Designing a minibinder against an ABM domain protein

The target is an ABM domain-containing protein from Chloroflexota. Its site is a mostly helical surface, bordered by loops, that mixes aromatic, aliphatic and charged side chains. The binder is a 63-residue minibinder with three helices.

Target sequence: MICYTTTFLAVPGFEKEVMTILREHVKQSKKEQGLIASQAYRSETEPRRFFVYHVFTDSADNDVRRATKFYGEYILASLHGMFDTESLLMDRYQPITEVDSRHLKTTGA

Starting binder: VSEKEVKKLFQEFIKAQAAVFKDNTDETEAAFWAAHEKLGKAIAHDEKARKIYAKVFREHYDQ

Co-folded model of the target and the binder:
Amino acid sequence: MICYTTTFLAVPGFEKEVMTILREHVKQSKKEQGLIASQAYRSETEPRRFFVYHVFTDSADNDVRRATKFYGEYILASLHGMFDTESLLMDRYQPITEVDSRHLKTTGA
Amino acid sequence: VSEKEVKKLFQEFIKAQAAVFKDNTDETEAAFWAAHEKLGKAIAHDEKARKIYAKVFREHYDQ
């Protein structure tokens, strides 16, 4: 099980477009094989900063490559001039605790 | 650039993006970046073109 994280700053005035694309891509990522969990967040203290994570099964290098291309290249490509590319940070985390998927609750949309 | 042309380029980009997500091959990735470049070039010239793109973007996703 591996968690991929992405954080970046929206260009001022484009926060709503960033929120829109992150909503759509979290919805689309639920169609990916091996996805356990994903959510997107907006910082309360830095309103232009966004954070998204995806948790995948412990699978082959294809899942790592797909996740990297999915967020680093394909998702953010639709934000032409709407996010600060120099603020982009992507990272990988191993879980310290178990993800209990039986209790992963989403409020109905 | 016109709103009609931006809508056309955006729809081509959206289709290419969906194709690469469905099956990431050398062909689908090349088509994605080609569509991305065409859209980017059309909106890079001025602030008016970027505002047109933001409108087209919102109309697509707010439906």

All structures and binding effects described here are computed predictions, not measurements. Each mutant is made from the baseline, the best design so far, and compared with it. Substitutions always refer to the binder.

1. Would F32I make this binder worse or better at binding the target? Result: worse, by prediction. In the baseline, Phe32 on binder helix 2 rests against the target's Tyr74 and Ala77. With isoleucine, the complex has no reliable pose. A branched side chain, though still hydrophobic, probably cannot replace the ring's broad face.

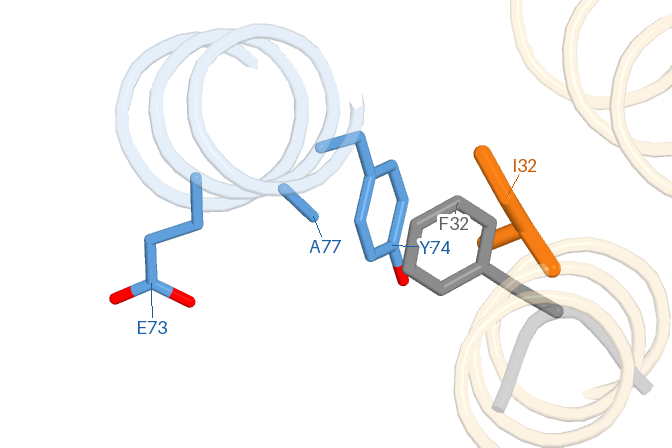
F32I near target Glu73, Tyr74 and Ala77, with the old side chain gray, the new one orange and target residues blue. Only one of the repeated predictions is pictured each time, with dashes for its possible hydrogen bonds; the text follows the consensus of the predictions, so the two can differ.

2. Is N24R/F32N predicted to improve on the baseline? Result: no, it is a step backward. Binder Asn24, in the loop after helix 1, normally hydrogen-bonds to target Tyr74, which Phe32 also touches. The mutant cannot be placed with confidence. Both substitutions alter partners of the same tyrosine, and their effects cannot be separated.

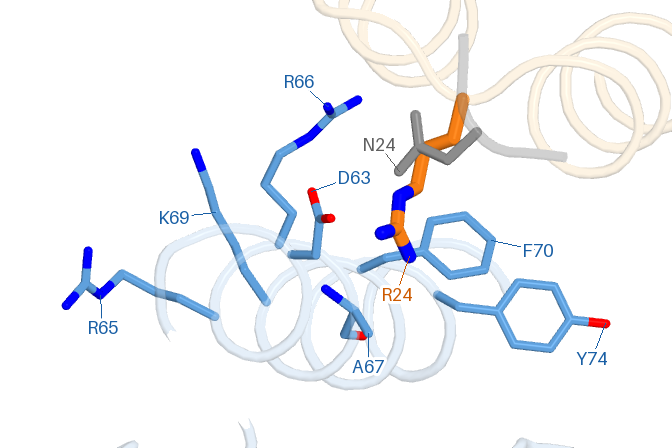
N24R with nearby target residues, including Arg66, Lys69, Phe70 and Tyr74.

3. Does E29Q/Y53Q compromise binding? Result: yes, predicted binding is compromised. Binder Glu29, on helix 2, forms a salt bridge with target Lys69 but lies near the like-charged Glu73. Tyr53, on helix 3, hydrogen-bonds to the backbone of target Ser78 and leans on His80 and Met82. No dependable pose emerges, and removing either the charge or the ring could be responsible.

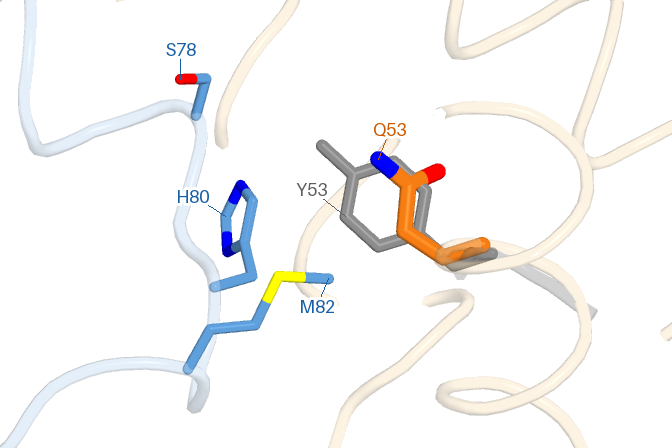
Y53Q laid onto the earlier design's pose, beside target Ser78, His80 and Met82.

4. Does R58V strengthen or weaken the complex? Result: it is predicted to do neither, so the baseline stays. Arg58 on binder helix 3 makes a salt bridge with target Glu17, whereas valine touches Thr20. The pose shifts, costing binder Asn24 its hydrogen bond to Tyr74 but bringing Glu47 and Arg50 against target Phe14. The gains may offset the losses.

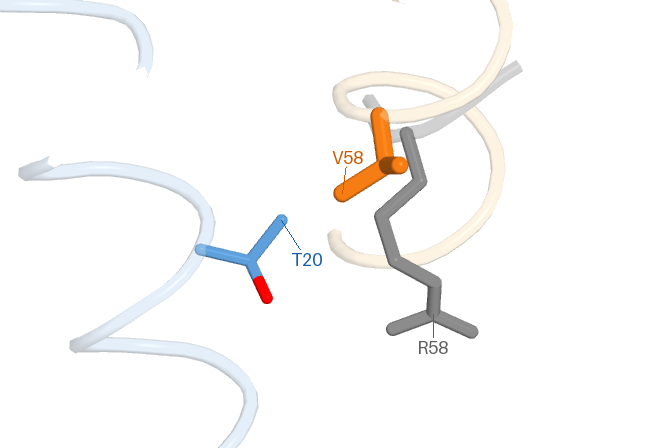
R58V beside target Thr20, with the old binder laid onto the new pose.

5. Does Y53K damage binding to the target? Result: it does; binding is expected to suffer. No trustworthy pose remains, and this time the change at binder position 53 stands alone. Lysine can donate hydrogen bonds, but its flexible, charged chain is probably a poor substitute for a ring lying against target His80 and Met82.

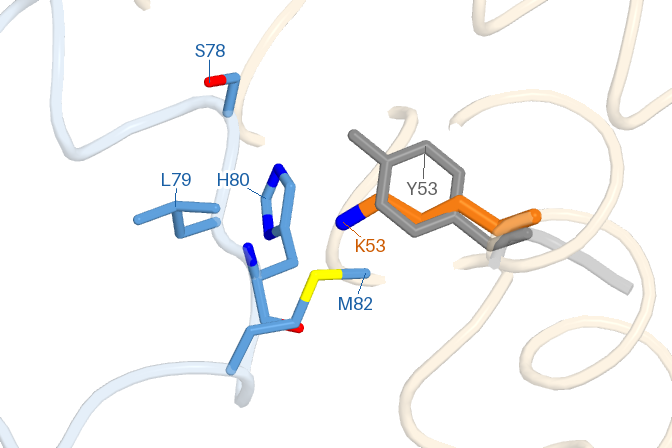
Y53K laid onto the earlier design's pose, near target Ser78, Leu79, His80 and Met82.

6. Would F57N hurt how this binder sticks? Result: yes, it is predicted to hurt. Phe57 on binder helix 3 covers target Glu17, Thr20 and Ile21. With asparagine, the binder's placement becomes uncertain. A small polar amide likely offers too little nonpolar surface for this patch.

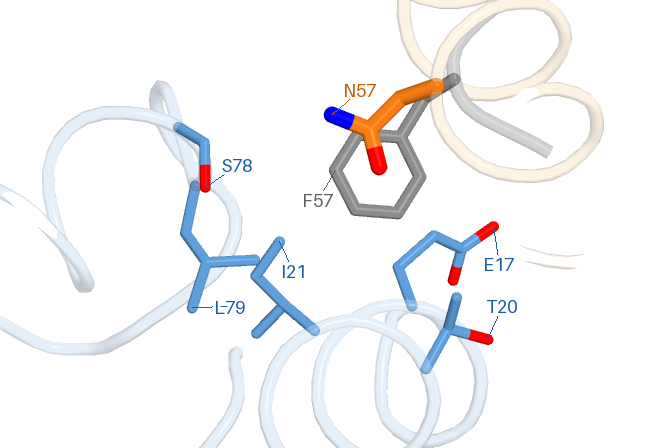
F57N laid onto the earlier design's pose, near target Glu17, Thr20 and Ile21.

7. Would Y53R/F57Y make for a worse binder or a better one? Result: worse, according to the prediction. Again there is no convincing pose. Arginine replaces the binder ring beside target His80 and Met82, while tyrosine adds a hydroxyl to the ring beside Ile21. Losing Tyr53 could be enough, so this says little about F57Y alone.

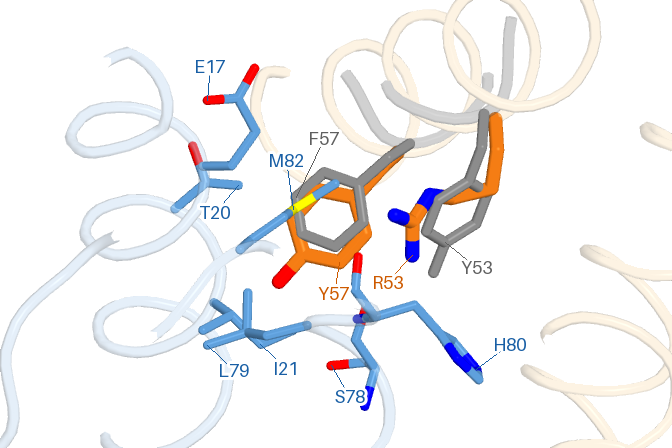
Y53R/F57Y laid onto the earlier design's pose, near target Glu17, Thr20, Ile21, Ser78, His80 and Met82.

8. Is Q17K predicted to be an improvement on the baseline? Result: yes, a large one, and it becomes the new baseline. Gln17 on binder helix 1 hydrogen-bonds to the backbone of target Tyr74. Lysine instead forms a salt bridge with Glu24 and a hydrogen bond with Ser78, so its reach and positive charge appear to suit this acidic spot. Binder Phe21 gains a backbone hydrogen bond to target Gln28, and Tyr61 gains a hydrogen bond to Glu24. The gain comes even though Phe21 leaves Tyr74 and Tyr53 loses its bond to the Ser78 backbone.

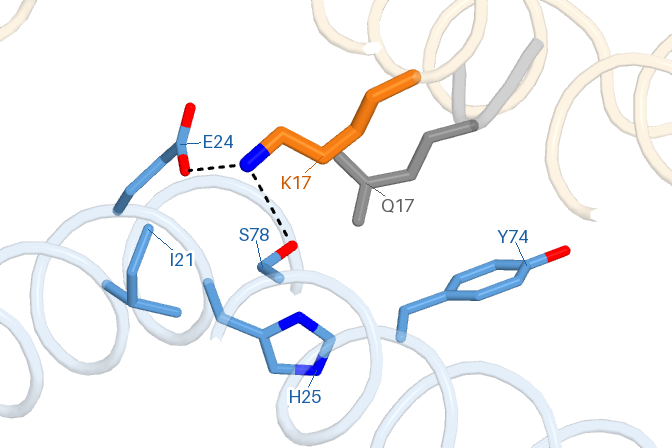
Q17K among target Ile21, Glu24, His25, Tyr74 and Ser78.

9. Does F21D/G40Y compromise binding? Result: yes, severely, in the prediction. On binder helix 1, Phe21 sits against target Gln28, while aspartate hydrogen-bonds to Tyr74 instead. On helix 2, Gly40 only grazes target His80, and tyrosine settles against it. Binder Lys17 also loses its bond to Ser78. Putting an acid in place of a hydrophobic ring is a plausible cause, though neither substitution is isolated.

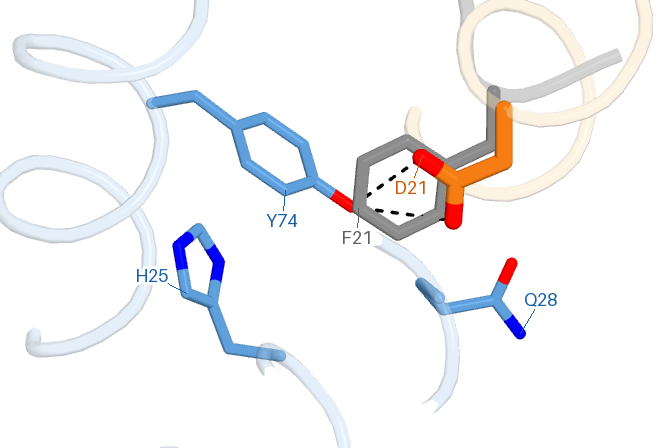
F21D near target His25, Gln28 and Tyr74.

10. Does F13W/G40Y strengthen or weaken the complex? Result: it is predicted to strengthen it, and both substitutions join Q17K in the baseline. On binder helix 1, Phe13 touches target Ser78, and the larger tryptophan spans both Ser78 and Tyr74. Tyr40 again meets target His80. The added aromatic surface may help, but neither substitution can take sole credit. Tyr40 is at least compatible with a gain, which points toward F21D as the problem in mutant 9.

The pose also shifts. Binder Lys17 gives up its bonds to target Glu24 and Ser78 to lie against Tyr74, Val20 moves from Tyr74 to Phe70, and the Asn24 backbone hydrogen-bonds to Arg66. A residue's job can change when other positions do.

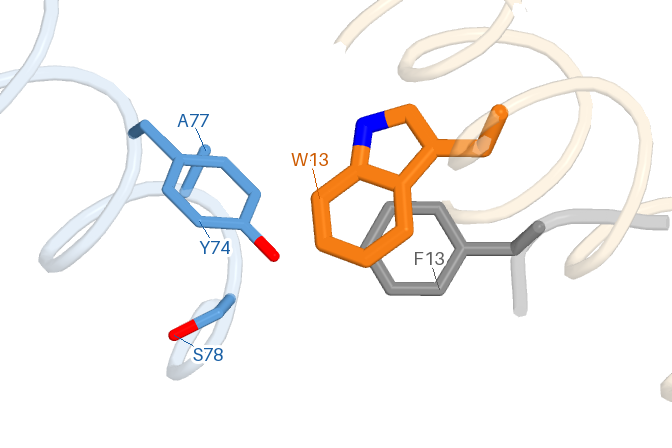
F13W beside target Tyr74, Ala77 and Ser78.

11. Does H36D/Y61L damage binding? Result: it does; predicted binding suffers badly. His36 on binder helix 2 nestles against target Ala77 and His80 and hydrogen-bonds to the latter. Aspartate keeps only the hydrogen bond. Tyr61 on helix 3 contacts target Glu24 and Gln28 and hydrogen-bonds to Tyr74, whereas leucine reaches only Glu24. Each original ring combines packing with polar bonding, and either loss could matter.

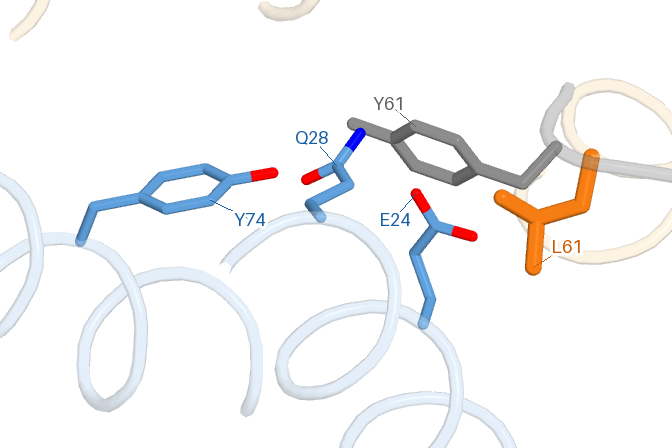
Y61L near target Glu24, Gln28 and Tyr74.

12. Would F57L/Y61Q hurt how the binder sticks? Result: yes, it is expected to hurt a great deal. In this baseline, binder Phe57 lies across target Ile21, Glu24 and His25, while leucine touches Thr20 and Ile21. Gln61 meets Thr20 in place of the tyrosine's partners. Binder Lys51 also loses its salt bridge with target Glu17 and its hydrogen bond to the Gly13 backbone. Removing both rings seems to disturb the seating of helix 3.

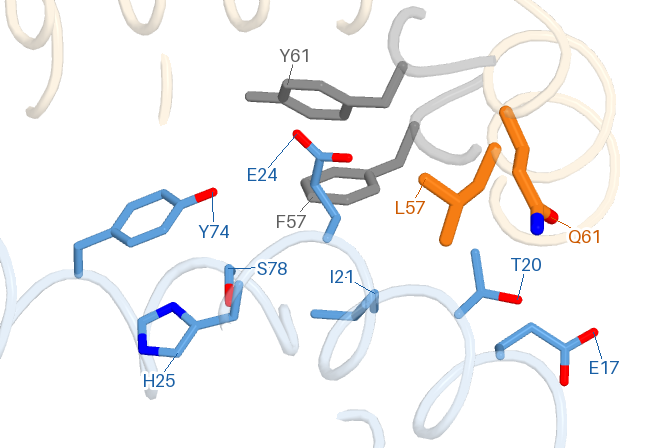
F57L/Y61Q with nearby target residues, including Thr20, Ile21, Glu24, His25 and Tyr74.

13. Would F32M/Y61F make binding worse or better? Result: much worse, as modelled. Methionine at binder position 32 keeps contact with target Phe70 and Tyr74 but loses Ala77. Phenylalanine at 61 still touches Glu24, but loses Gln28 and lacks the hydroxyl needed to hydrogen-bond to Tyr74. Both substitutions look conservative, and the cost cannot be divided between them.

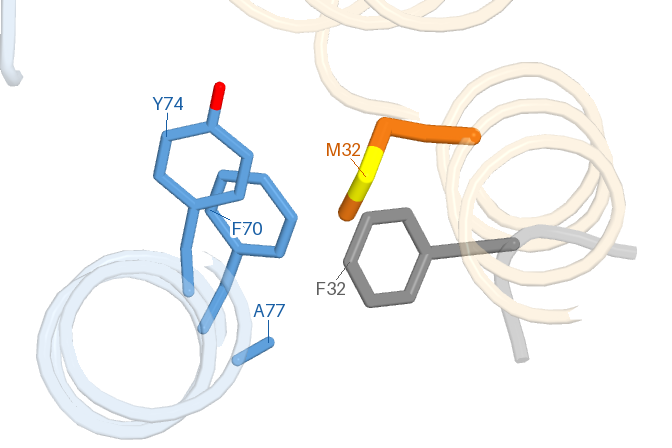
F32M beside target Phe70, Tyr74 and Ala77.

14. Is F57V predicted to improve on the baseline? Result: no, it is a large step backward. Valine keeps contact with target Ile21 but falls short of Glu24 and His25. As in mutant 12, binder Lys51 loses its hold on target Gly13 and Glu17. This single substitution suggests that position 57 needs size and shape as well as hydrophobicity, perhaps to keep helix 3 in place.

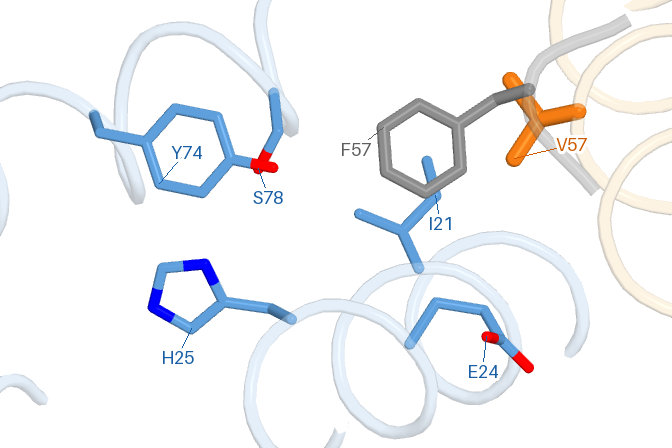
F57V near target Ile21, Glu24, His25, Tyr74 and Ser78.

15. Does N24Q compromise binding? Result: yes, predicted binding is compromised. Binder Asn24 now uses both its backbone and its side chain in a hydrogen-bond network with target Arg66. Glutamine still touches that arginine and bonds to its backbone, but the rest of the network goes. Binder Arg50 also loses its bond to the Gly81 backbone. The amide is the same, so the extra length probably spoils the geometry.

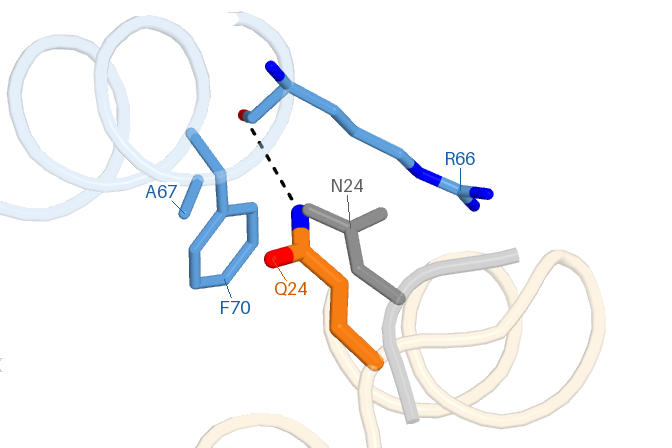
N24Q beside target Arg66, Ala67 and Phe70.

16. Does R50M/K51R strengthen or weaken the complex? Result: it weakens the modelled complex. On binder helix 3, Arg50 contacts target Phe14 and Gly81 and hydrogen-bonds to the Gly81 backbone. Methionine adds contact with Met82 but cannot supply that bond. Arginine at 51 keeps the lysine's bond to the Gly13 backbone and its salt bridge with Glu17, though it no longer packs against Glu17. The missing hydrogen bond is a plausible cause, but K51R may contribute.

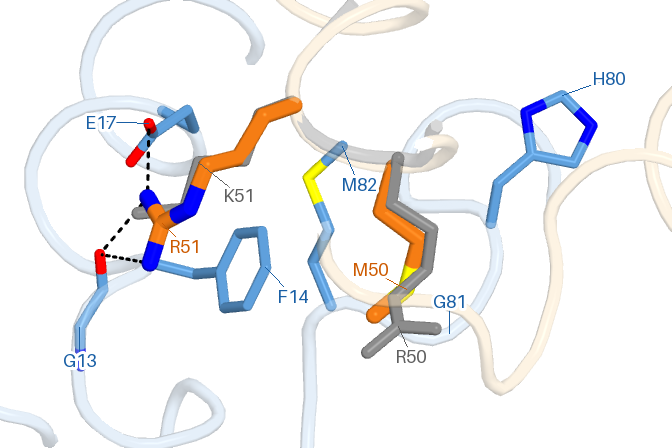
R50M/K51R near target Gly13, Phe14, Glu17, Gly81 and Met82.

17. Does K17G/F32K damage binding? Result: it does, heavily, in the prediction. Binder Lys17 and Phe32 both rest on target Tyr74, with Phe32 also covering Phe70 and Ala77. The mutant yields no reliable pose. Glycine removes a side chain and tends to loosen helices, while lysine brings charge to a hydrophobic patch. Either could explain the drop.

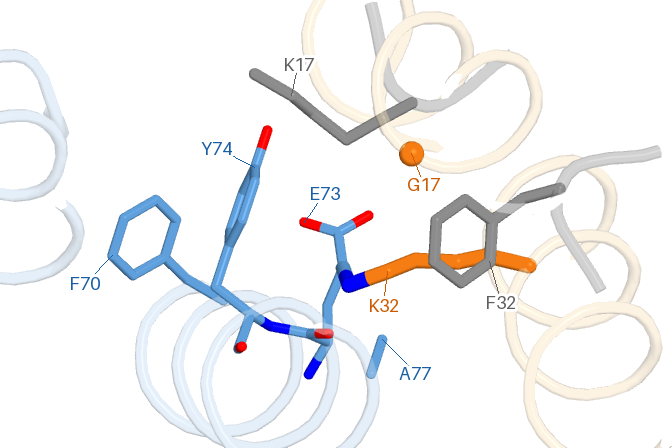
K17G/F32K near target Phe70, Glu73, Tyr74 and Ala77.

18. Would V20Q hurt how this binder sticks? Result: yes, it is predicted to hurt badly. Val20 on binder helix 1 sits against target Phe70, and with glutamine the binder finds no convincing placement. A longer, polar side chain probably fits poorly where a compact hydrophobic one meets the ring.

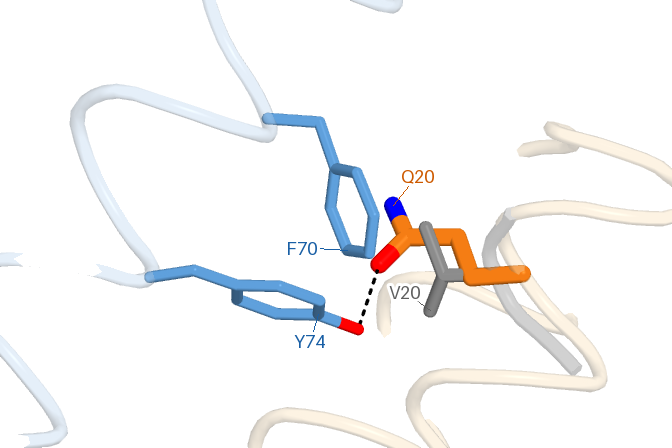
V20Q near target Phe70 and Tyr74.

The best design overall is mutant 10, which carries F13W/Q17K/G40Y. It is predicted to bind far better than the starting binder, and its interface is modelled with confidence.

Final binder: VSEKEVKKLFQEWIKAKAAVFKDNTDETEAAFWAAHEKLYKAIAHDEKARKIYAKVFREHYDQ

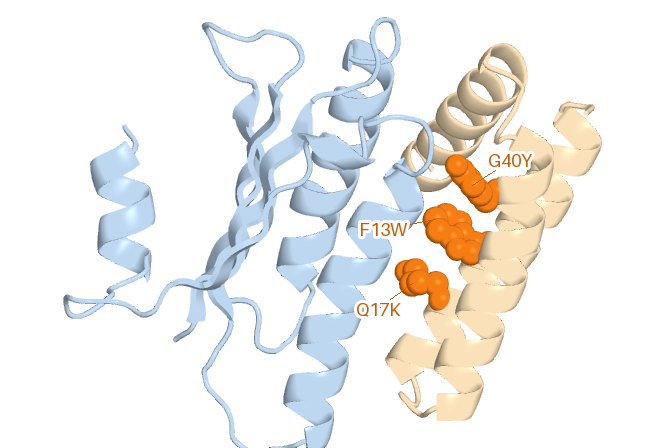
The final complex, with the target pale blue, the binder pale orange and the side chains that differ from the start as orange spheres.

What does this target want from a binder? The predictions favor nonpolar cover for the target's Phe70, Tyr74 and Ala77, supplied by a compact valine at binder position 20 and phenylalanine at 32, with Phe21 alongside. Lysine at 17 gives a large predicted gain on its own and ends up against Tyr74. Trp13 and Tyr40 are favored as a pair, the latter joining His36 at target His80. On binder helix 3, the predictions favor tyrosine at 53 for target Ser78 and Met82, and phenylalanine at 57 for Ile21, Glu24 and His25.

Around that core, they favor well-fitted polar groups, especially the short amide of binder Asn24 at target Arg66. Tyr61 bonding to target Tyr74, Arg50 to the Gly81 backbone and Lys51 to Gly13 and Glu17 also look worth keeping, though these positions, like 21 and 36, change only in double mutants. Position 58 tolerates valine in the starting design.

The predictions argue against shrinking the interface rings, putting polar or charged side chains on the hydrophobic patches, and assuming that a similar residue will do: even F32I and N24Q are expected to weaken binding.